The target is a CHAD domain-containing protein from Trichoderma.

Target sequence: MSTQPTAAALTDRFSRAYAVLRQKRLVYLREASALQRQTEDPWLVSRGLREVAYELVRVSERLLHLRELMRDCRVDCGVLGEDMESLTLEIEDDFVRLMREAGEVSRGRGAGTQVHHFFWFYGHA

Starting nanobody sequence: QVQLVESGGGLVQAGGSLRLSCAASGRTDSISAMGWFRQAQGKEREFVATILSVLGITYYTNSVKGRFTISRDDATNTVYLQMNSLKPEDTAIYYCAAKSRGNRGSLTRPEGYNYWGQGTQVTVSS

Modelled complex:
């Protein structure tokens, strides 16, 4: 009940947590690629791509939480912090791409109806 | 090309509030983040807050957490900095900055940003 973790021990824990999140992103991106390569129902592919995009948002939320923990612990992990910021920007790019591709699969393959195009254009919830 | 125009600066007593605005124009679809930096007399420009354009994730420097809130109005491409519980130490020129899509530079360093406003003075008196 007596000792706090050393700065080195905390840095190691944060680095391992970052590596897990980085790997999760890669796994999700591979899932998205597999969905797109398969000849499947366009609606299932579109839904799967949106689900992957949502999982990537959760990874970005965990990255933010991890960064806040690092700051609260006053651990100087400058390089790791910059890596986490860069990964977050990569995830935003992935999200935009996957949501665009999901929309294209549901609209473009069947020449889309006016309803699908109108709904997507306005971004209704 | 992106142009940034700040407004909302001024003189306020300690404990007071100000709201800064930064309107972006031009190729705003190329912006990945917008944020605020500040520069006190005789000091280097320092990070205050930034917001990512897609997911709206926010980052703050420690000294302003809980007091400052960054927000975005997507319809007008305007970013706001609500500054509450102002202290004399917050006195500075506040600069709006925008980061281009694809720029992987730091979110918390000036070198990671491509476009800058001209600045607005915030003075907090005791």
């Amino acid at each position: 009940m007596s000792t706090q973790p050393t700065a080195a021990a905390l840095t190691d824990r944060f680095s391992r947590a970052y590596a897990v999140l980085r790997q999760k992103r890669l796994v999700y991106l591979r899932e998205a690629s597999a969905l797109q390569r398969q000849t499947e129902d366009p609606w299932l592919v579109s839904r799967g791509l949106r689900e992957v995009a949502y999982e990537l948002v959760r990874v970005s939320e965990r990255l933010l939480h991890l960064r806040e923990l690092m700051r609260d612990c006053r651990v100087d992990c400058g390089v790791l912090g910059e890596d986490m910021e860069s990964l977050t920007l990569e995830i935003e790019d992935d999200f935009v791409r996957l949501m665009r591709e999901a929309g294209e699969v549901s609209r473009g393959r069947g020449a889309g109806t006016q309803v699908h195009h109108f709904f997507w254009f306005y971004g209704h919830a | 090309q992106v142009q940034l125009v700040e407004s909302g600066g001024g003189l306020v007593q300690a404990g007071g509030s100000l709201r800064l605005s930064c309107a972006a124009s031009g190729r705003t679809d190329s912006i990945s983040a917008m944020g605020w930096f500040r520069q006190a007399q005789g000091k280097e420009r320092e990070f205050v807050a930034t917001i990512l354009s897609v997911l709206g994730i926010t980052y703050y420097t420690n000294s302003v957490k809980g007091r400052f809130t960054i927000s975005r109005d997507d319809a007008t491409n305007t970013v706001y900095l609500q500054m509450n519980s102002l202290k004399p130490e917050d006195t500075a020129i506040y600069y709006c900055a925008a980061k281009s899509r694809g720029n992987r530079g730091s979110l918390t360093r000036p070198e990671g940003y491509n476009y800058w406003g001209q600045g607005t003075q915030v003075t907090v008196s005791s």

All structures and effects on binding here are a model's predictions, presumably reasonable but not measured.

The first variant makes the substitution L52P in the binder's CDR2, where the leucine rests against target L89 and E92. Following it, the complex is predicted to be far less stable, and the starting design remains the current lead. The binder can no longer be placed with confidence. Proline removes a backbone NH and restricts the chain, so it may distort the loop.

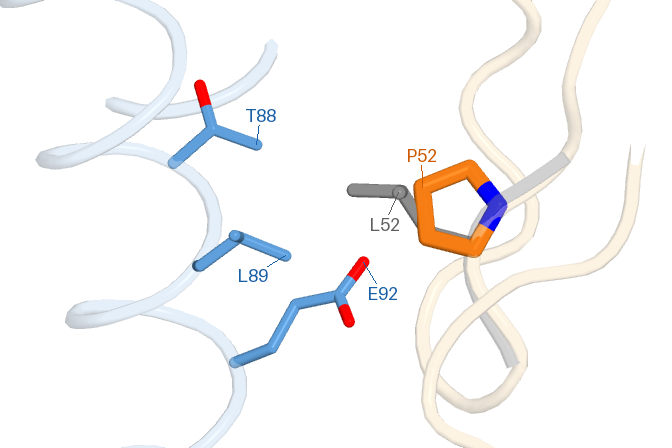
L52P near target T88, L89 and E92, with the old side chain gray, the new one orange and target residues blue. The close-ups each come from a single predicted structure, whose polar contacts are dashed; the text follows the consensus of the predictions, so the two can differ.

L55M changes a CDR2 leucine that packs against target E92 and hydrogen bonds to it through the backbone. The computed outcome is a wash, and leucine stays. Methionine keeps both contacts and reaches target V57 and S60, while binder V54 trades target V96 for Y122. The extra reach apparently adds little.

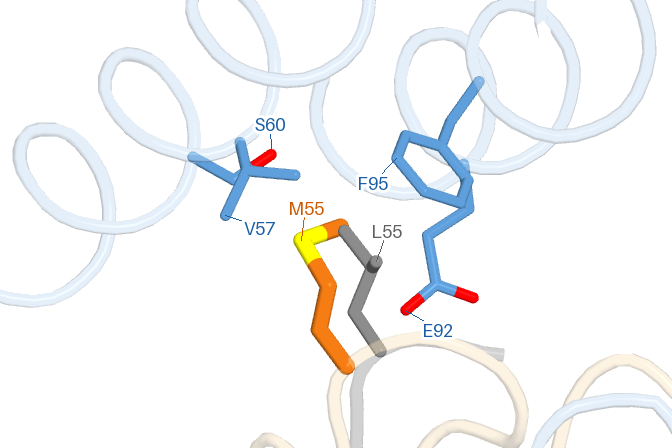
L55M with target V57, S60, E92 and F95.

In CDR3, R104K replaces an arginine that forms a salt bridge with target D93. The variant is expected to roughly equal the current lead, which stands. Lysine finds no lasting partner, suggesting that this bridge contributes little.

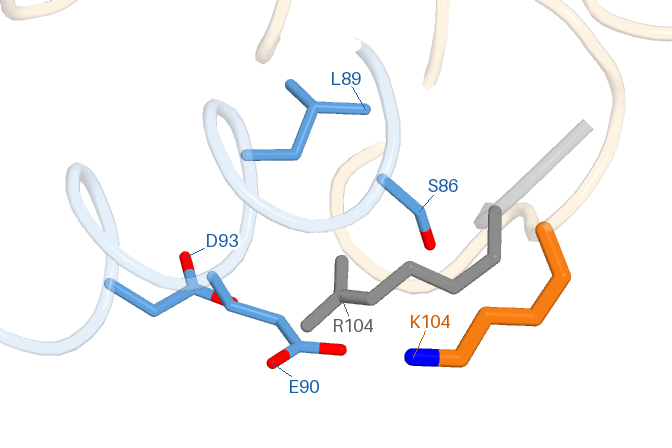
R104K with target S86, L89, E90 and D93.

L52Y, V54P, G56E and T58K come together in CDR2. L52 contacts target L89 and E92, and V54 lies against target E92, F95 and V96, with a backbone hydrogen bond to E92. G56 and T58 only graze target E92 and L64, respectively. This variant is modelled as a much weaker binder and is dropped. No reliable pose emerges. A bulky tyrosine, a rigid proline or a new acid near target E92 could each be responsible.

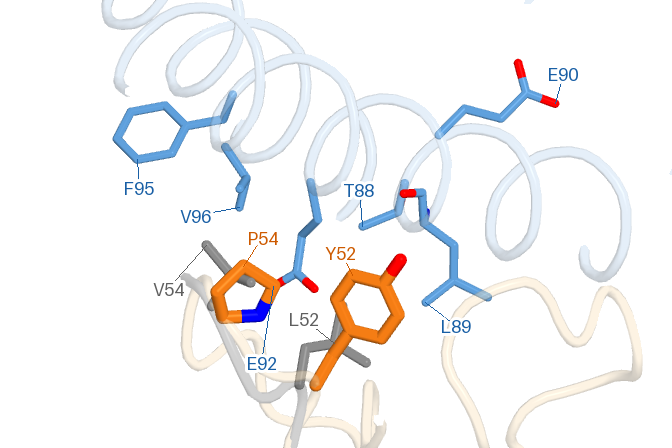
V54P and L52Y laid onto the earlier design's pose, with target L89, E92, F95 and V96.

Y59F removes the hydroxyl from a CDR2 tyrosine that leans on target R67. Once it is introduced, the predicted interaction is essentially unaltered, and tyrosine stays. Phenylalanine touches target R67, E85 and T88. Elsewhere, binder D74 meets target W120 and binder I57 leaves target L64. The ring seems to serve without its hydroxyl.

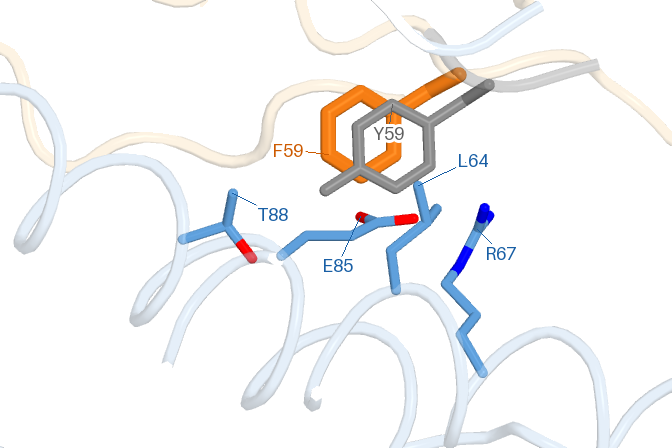
Y59F with target L64, R67, E85 and T88.

K99H alters a CDR3 lysine lying against target L89. The modelled complex is about as stable as before, so lysine is retained. Histidine also contacts L89, while binder L52 loses its hold there and binder N62 packs against target R71. Position 99 probably supplies surface for packing more than charge.

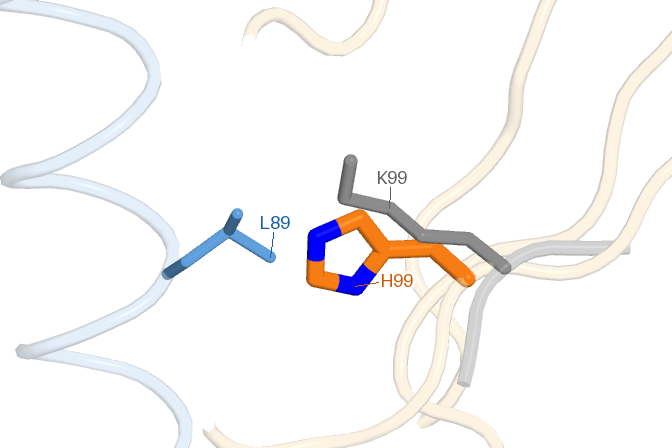
K99H with target L89.

G56K puts a long, basic side chain on the CDR2 glycine that skims target E92. The predicted outcome is a gain in binding, and this variant becomes the current lead. The lysine has no consistent target contact, but binder R101 in CDR3 now forms a salt bridge with E92. The benefit may be indirect, through loop conformation or general attraction to an acidic surface.

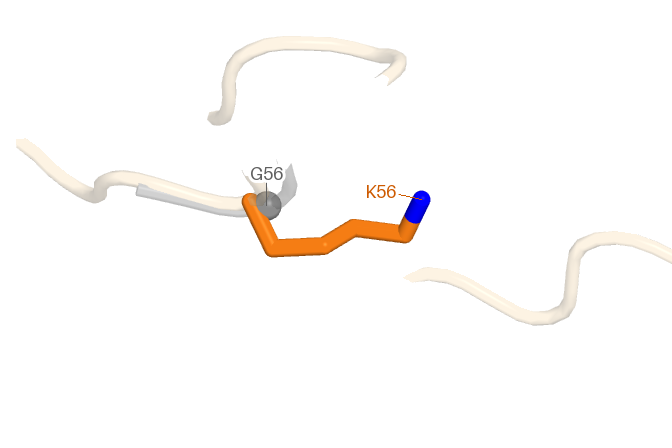
G56K, with no target residue close enough to be drawn.

On that background, V54L lengthens the valine seated against target E92, F95 and V96. The variant is expected to fall far short of the current lead and is discarded. It has no dependable pose to inspect. Since leucine is also hydrophobic, the likely problem is shape: it branches one carbon farther from the backbone.

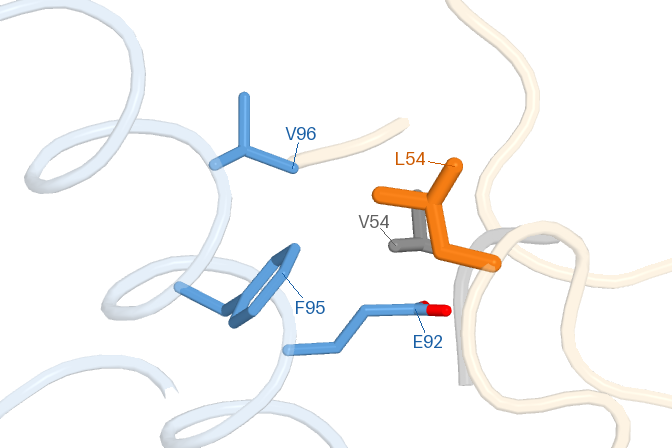
V54L with target E92, F95 and V96.

T108R replaces a CDR3 threonine that only brushes target E85. Set against the current lead, this is predicted to be a much stronger binder, and it is carried forward with G56K. The arginine lies along E85 and forms a salt bridge with it, while binder L107 loses its contact there. Binder R101 also packs against target E92, and binder G102 gains a backbone hydrogen bond to target D93. A long cation probably reaches an acid that threonine could not engage, helping to seat the rest of the loop.

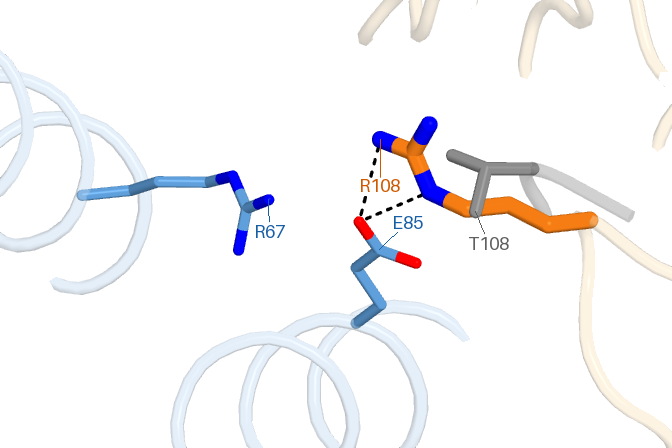
T108R with target R67 and E85.

The next variant combines S30D, I57Q, R104Y and G105E. In the current lead, neither S30 in CDR1 nor R104 holds a steady contact, I57 just reaches target S60, L64 and T88, and G105 grazes target L89. With these substitutions the computed interaction strengthens, and all four join the current lead.

Binder Q57 hydrogen bonds to the side chain and backbone of target S60 and packs against S60 and L64. Binder Y104 covers target L89, E90 and D93, with a hydrogen bond to D93 and a backbone hydrogen bond to target S86. The two new acids make little or no contact. Binder L107 regains target E85, while binder L52 leaves target E92. Glutamine and tyrosine, which combine packing with hydrogen bonding, are plausible contributors, but this variant isolates neither.

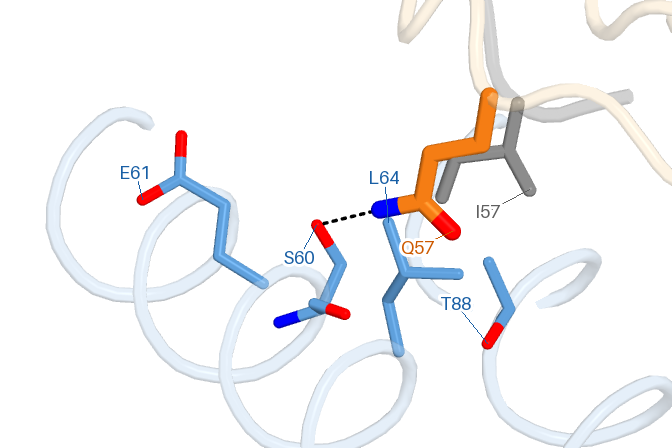
I57Q with target S60, E61, L64 and T88.

V54I returns to the valine against target E92, F95 and V96. The complex is predicted to be about equally stable, and valine stays. Isoleucine preserves all that packing and the backbone hydrogen bond to E92, while binder R108 comes near the like-charged target R71. Taken with V54L, this suggests that the site tolerates an extra carbon provided the side chain still branches at the beta carbon.

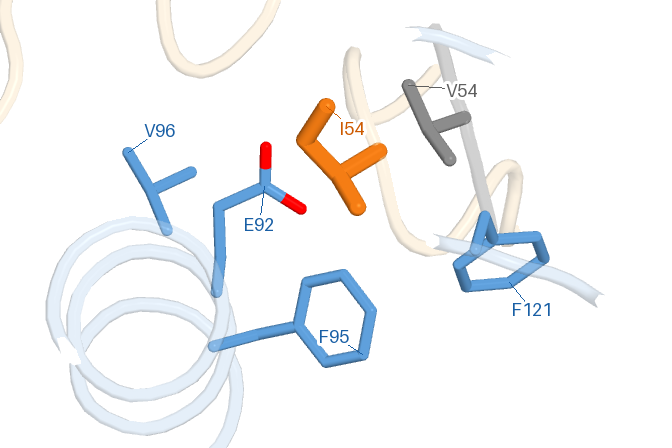
V54I with target E92, F95, V96 and F121.

L55Q, G102D, S106R and R109D are made together. L55 now nestles against target V57, I91 and E92, and G102 bonds through its backbone to target D93. S106 has no regular partner, and R109 pairs with target E82. The computed outcome is a large loss, and none is kept.

Binder Q55 makes hydrogen bonds to target S60, T88 and E92 but gives up the hydrophobic contacts with V57 and I91. Binder D102 keeps the backbone bond while setting a negative charge beside target D93. Binder R106 takes over the E82 bridge as D109 disengages, and R101 stops packing against target E92. Repulsion and lost hydrophobic packing could both contribute.

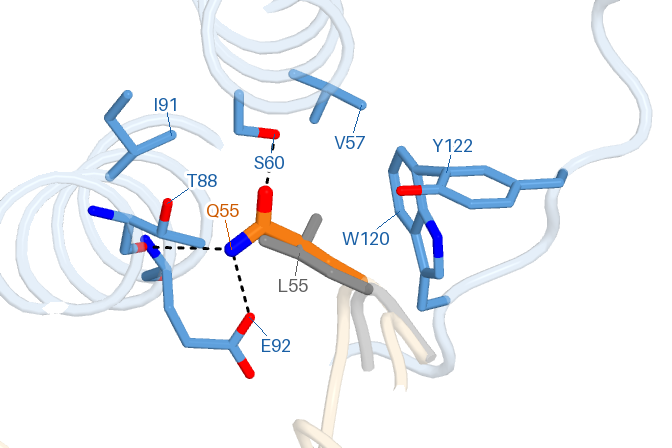
L55Q with target V57, S60, T88, I91 and E92.

R109S alone replaces the arginine paired with target E82. The variant is expected to match the current lead, which is unchanged. Serine makes no persistent contact, so this salt bridge appears dispensable.

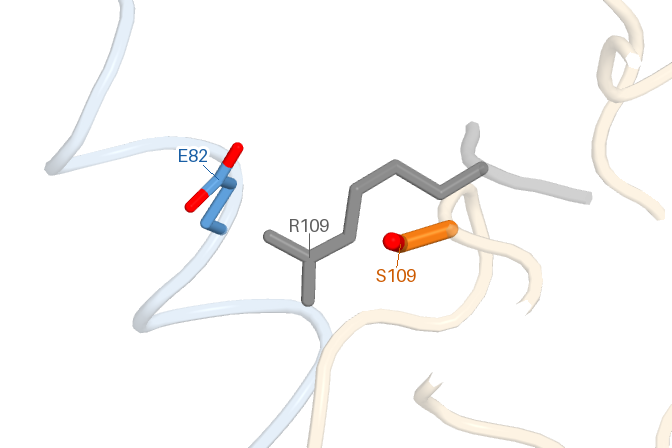
R109S with target E82.

S32F, S53L, L55Y and G102I add bulk to all three CDRs. S32 lightly touches target L89, E92 and D93, and S53 grazes E92. L55 contacts target V57, I91 and E92, while G102 has its backbone bond to D93. The variant is modelled as a far weaker binder and is set aside.

The nanobody now sits differently. Its F32 meets target E90 and D93, and its Y55 lies on target L89 and E92. Binder L53 has no stable contact, and I102 only brushes target R97. The backbone hydrogen bonds from positions 55 and 102 are gone, perhaps because the larger side chains cannot all fit the earlier arrangement.

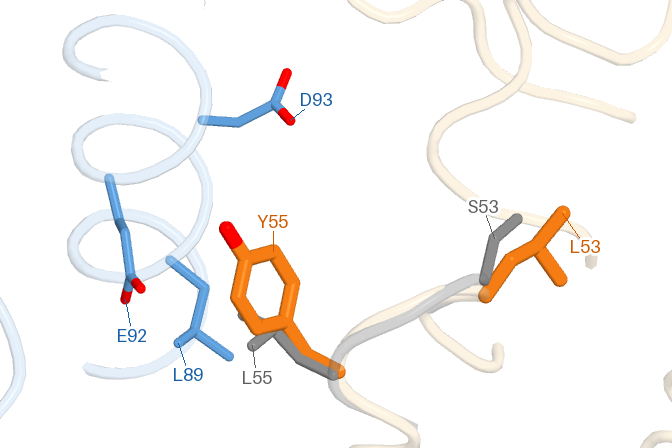
L55Y and S53L with target L89, E92 and D93, the old binder laid onto the new pose.

Another variant carries S53Q, Y59F, R108P and R109Y. S53 skims target E92, and Y59 rests on target R67 and E85. R108 bridges to E85 while lying near the positive R67, and R109 bridges to target E82. The predicted interaction holds about level, and the current lead stays.

Binder Q53 still only skims E92, F59 keeps R67, and P108 hardly reaches E85. However, binder Y109 packs against and hydrogen bonds to target E82, binder S106 touches E82 and bonds to E85, and binder L107 adds a backbone bond to E85. These neutral contacts may compensate for the lost salt bridges.

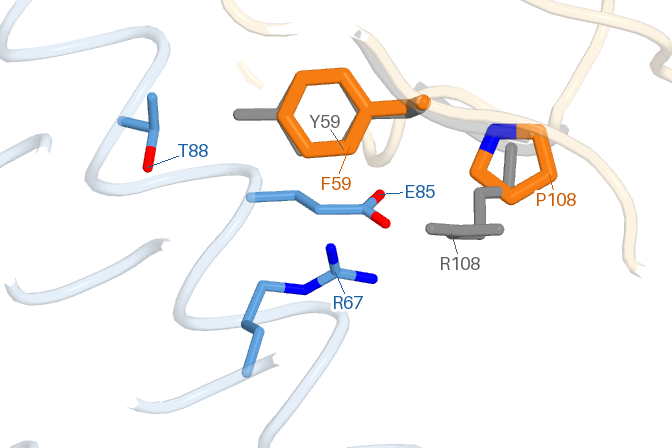
Y59F and R108P with target R67, E85 and T88.

Y104K replaces the tyrosine that covers target L89, E90 and D93 and hydrogen bonds to S86 and D93. The computed complex is about as stable, and tyrosine is retained. Lysine holds none of those contacts, and binder L107 loses target E85 while binder L55 gains target S60. The contacts do not explain the even result, which cautions against crediting Y104 alone for the earlier gain.

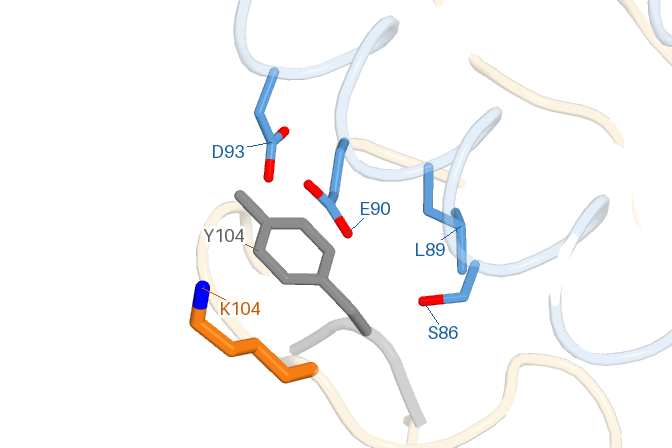
Y104K with target S86, L89, E90 and D93.

The best design overall carries S30D, G56K, I57Q, R104Y, G105E and T108R. It is predicted to bind far better than the starting nanobody, with a confidently modelled interface.

Final sequence: QVQLVESGGGLVQAGGSLRLSCAASGRTDDISAMGWFRQAQGKEREFVATILSVLKQTYYTNSVKGRFTISRDDATNTVYLQMNSLKPEDTAIYYCAAKSRGNYESLRRPEGYNYWGQGTQVTVSS

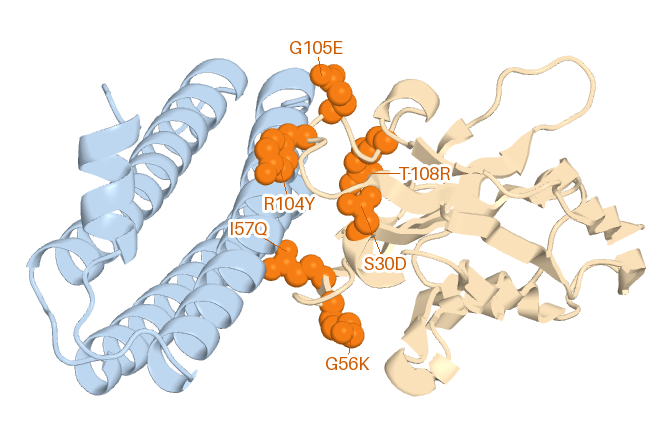
The whole final complex, with the target pale blue, the binder pale orange and side chains that differ from the start as orange spheres.

The predictions favor a binder that sets CDR2 and CDR3 against the target's acidic helical stretch from E82 to V96. In CDR2, they favor keeping leucine at 52, valine or isoleucine at 54 against target F95 and V96, and leucine or methionine at 55, with the backbone at 54 and 55 bonded to target E92. Either tyrosine or phenylalanine serves at 59. Lysine at 56 helps without a direct contact, and glutamine at 57, facing target S60, belongs to a favorable combination.

In CDR3, the favored arrangement has R101 paired with target E92 and D93, and G102 bonded to D93. Arginine in place of threonine at 108, facing target E85, gives the largest predicted gain from a single substitution, although a network of hydrogen bonds may stand in for it. Binder positions 99, 104 and 109 are more forgiving.

The predictions argue against proline at 52 and leucine at 54. Less certainly, because these changes came in groups, they also disfavor a polar or aromatic residue at 55 and an acidic or bulky one at 102.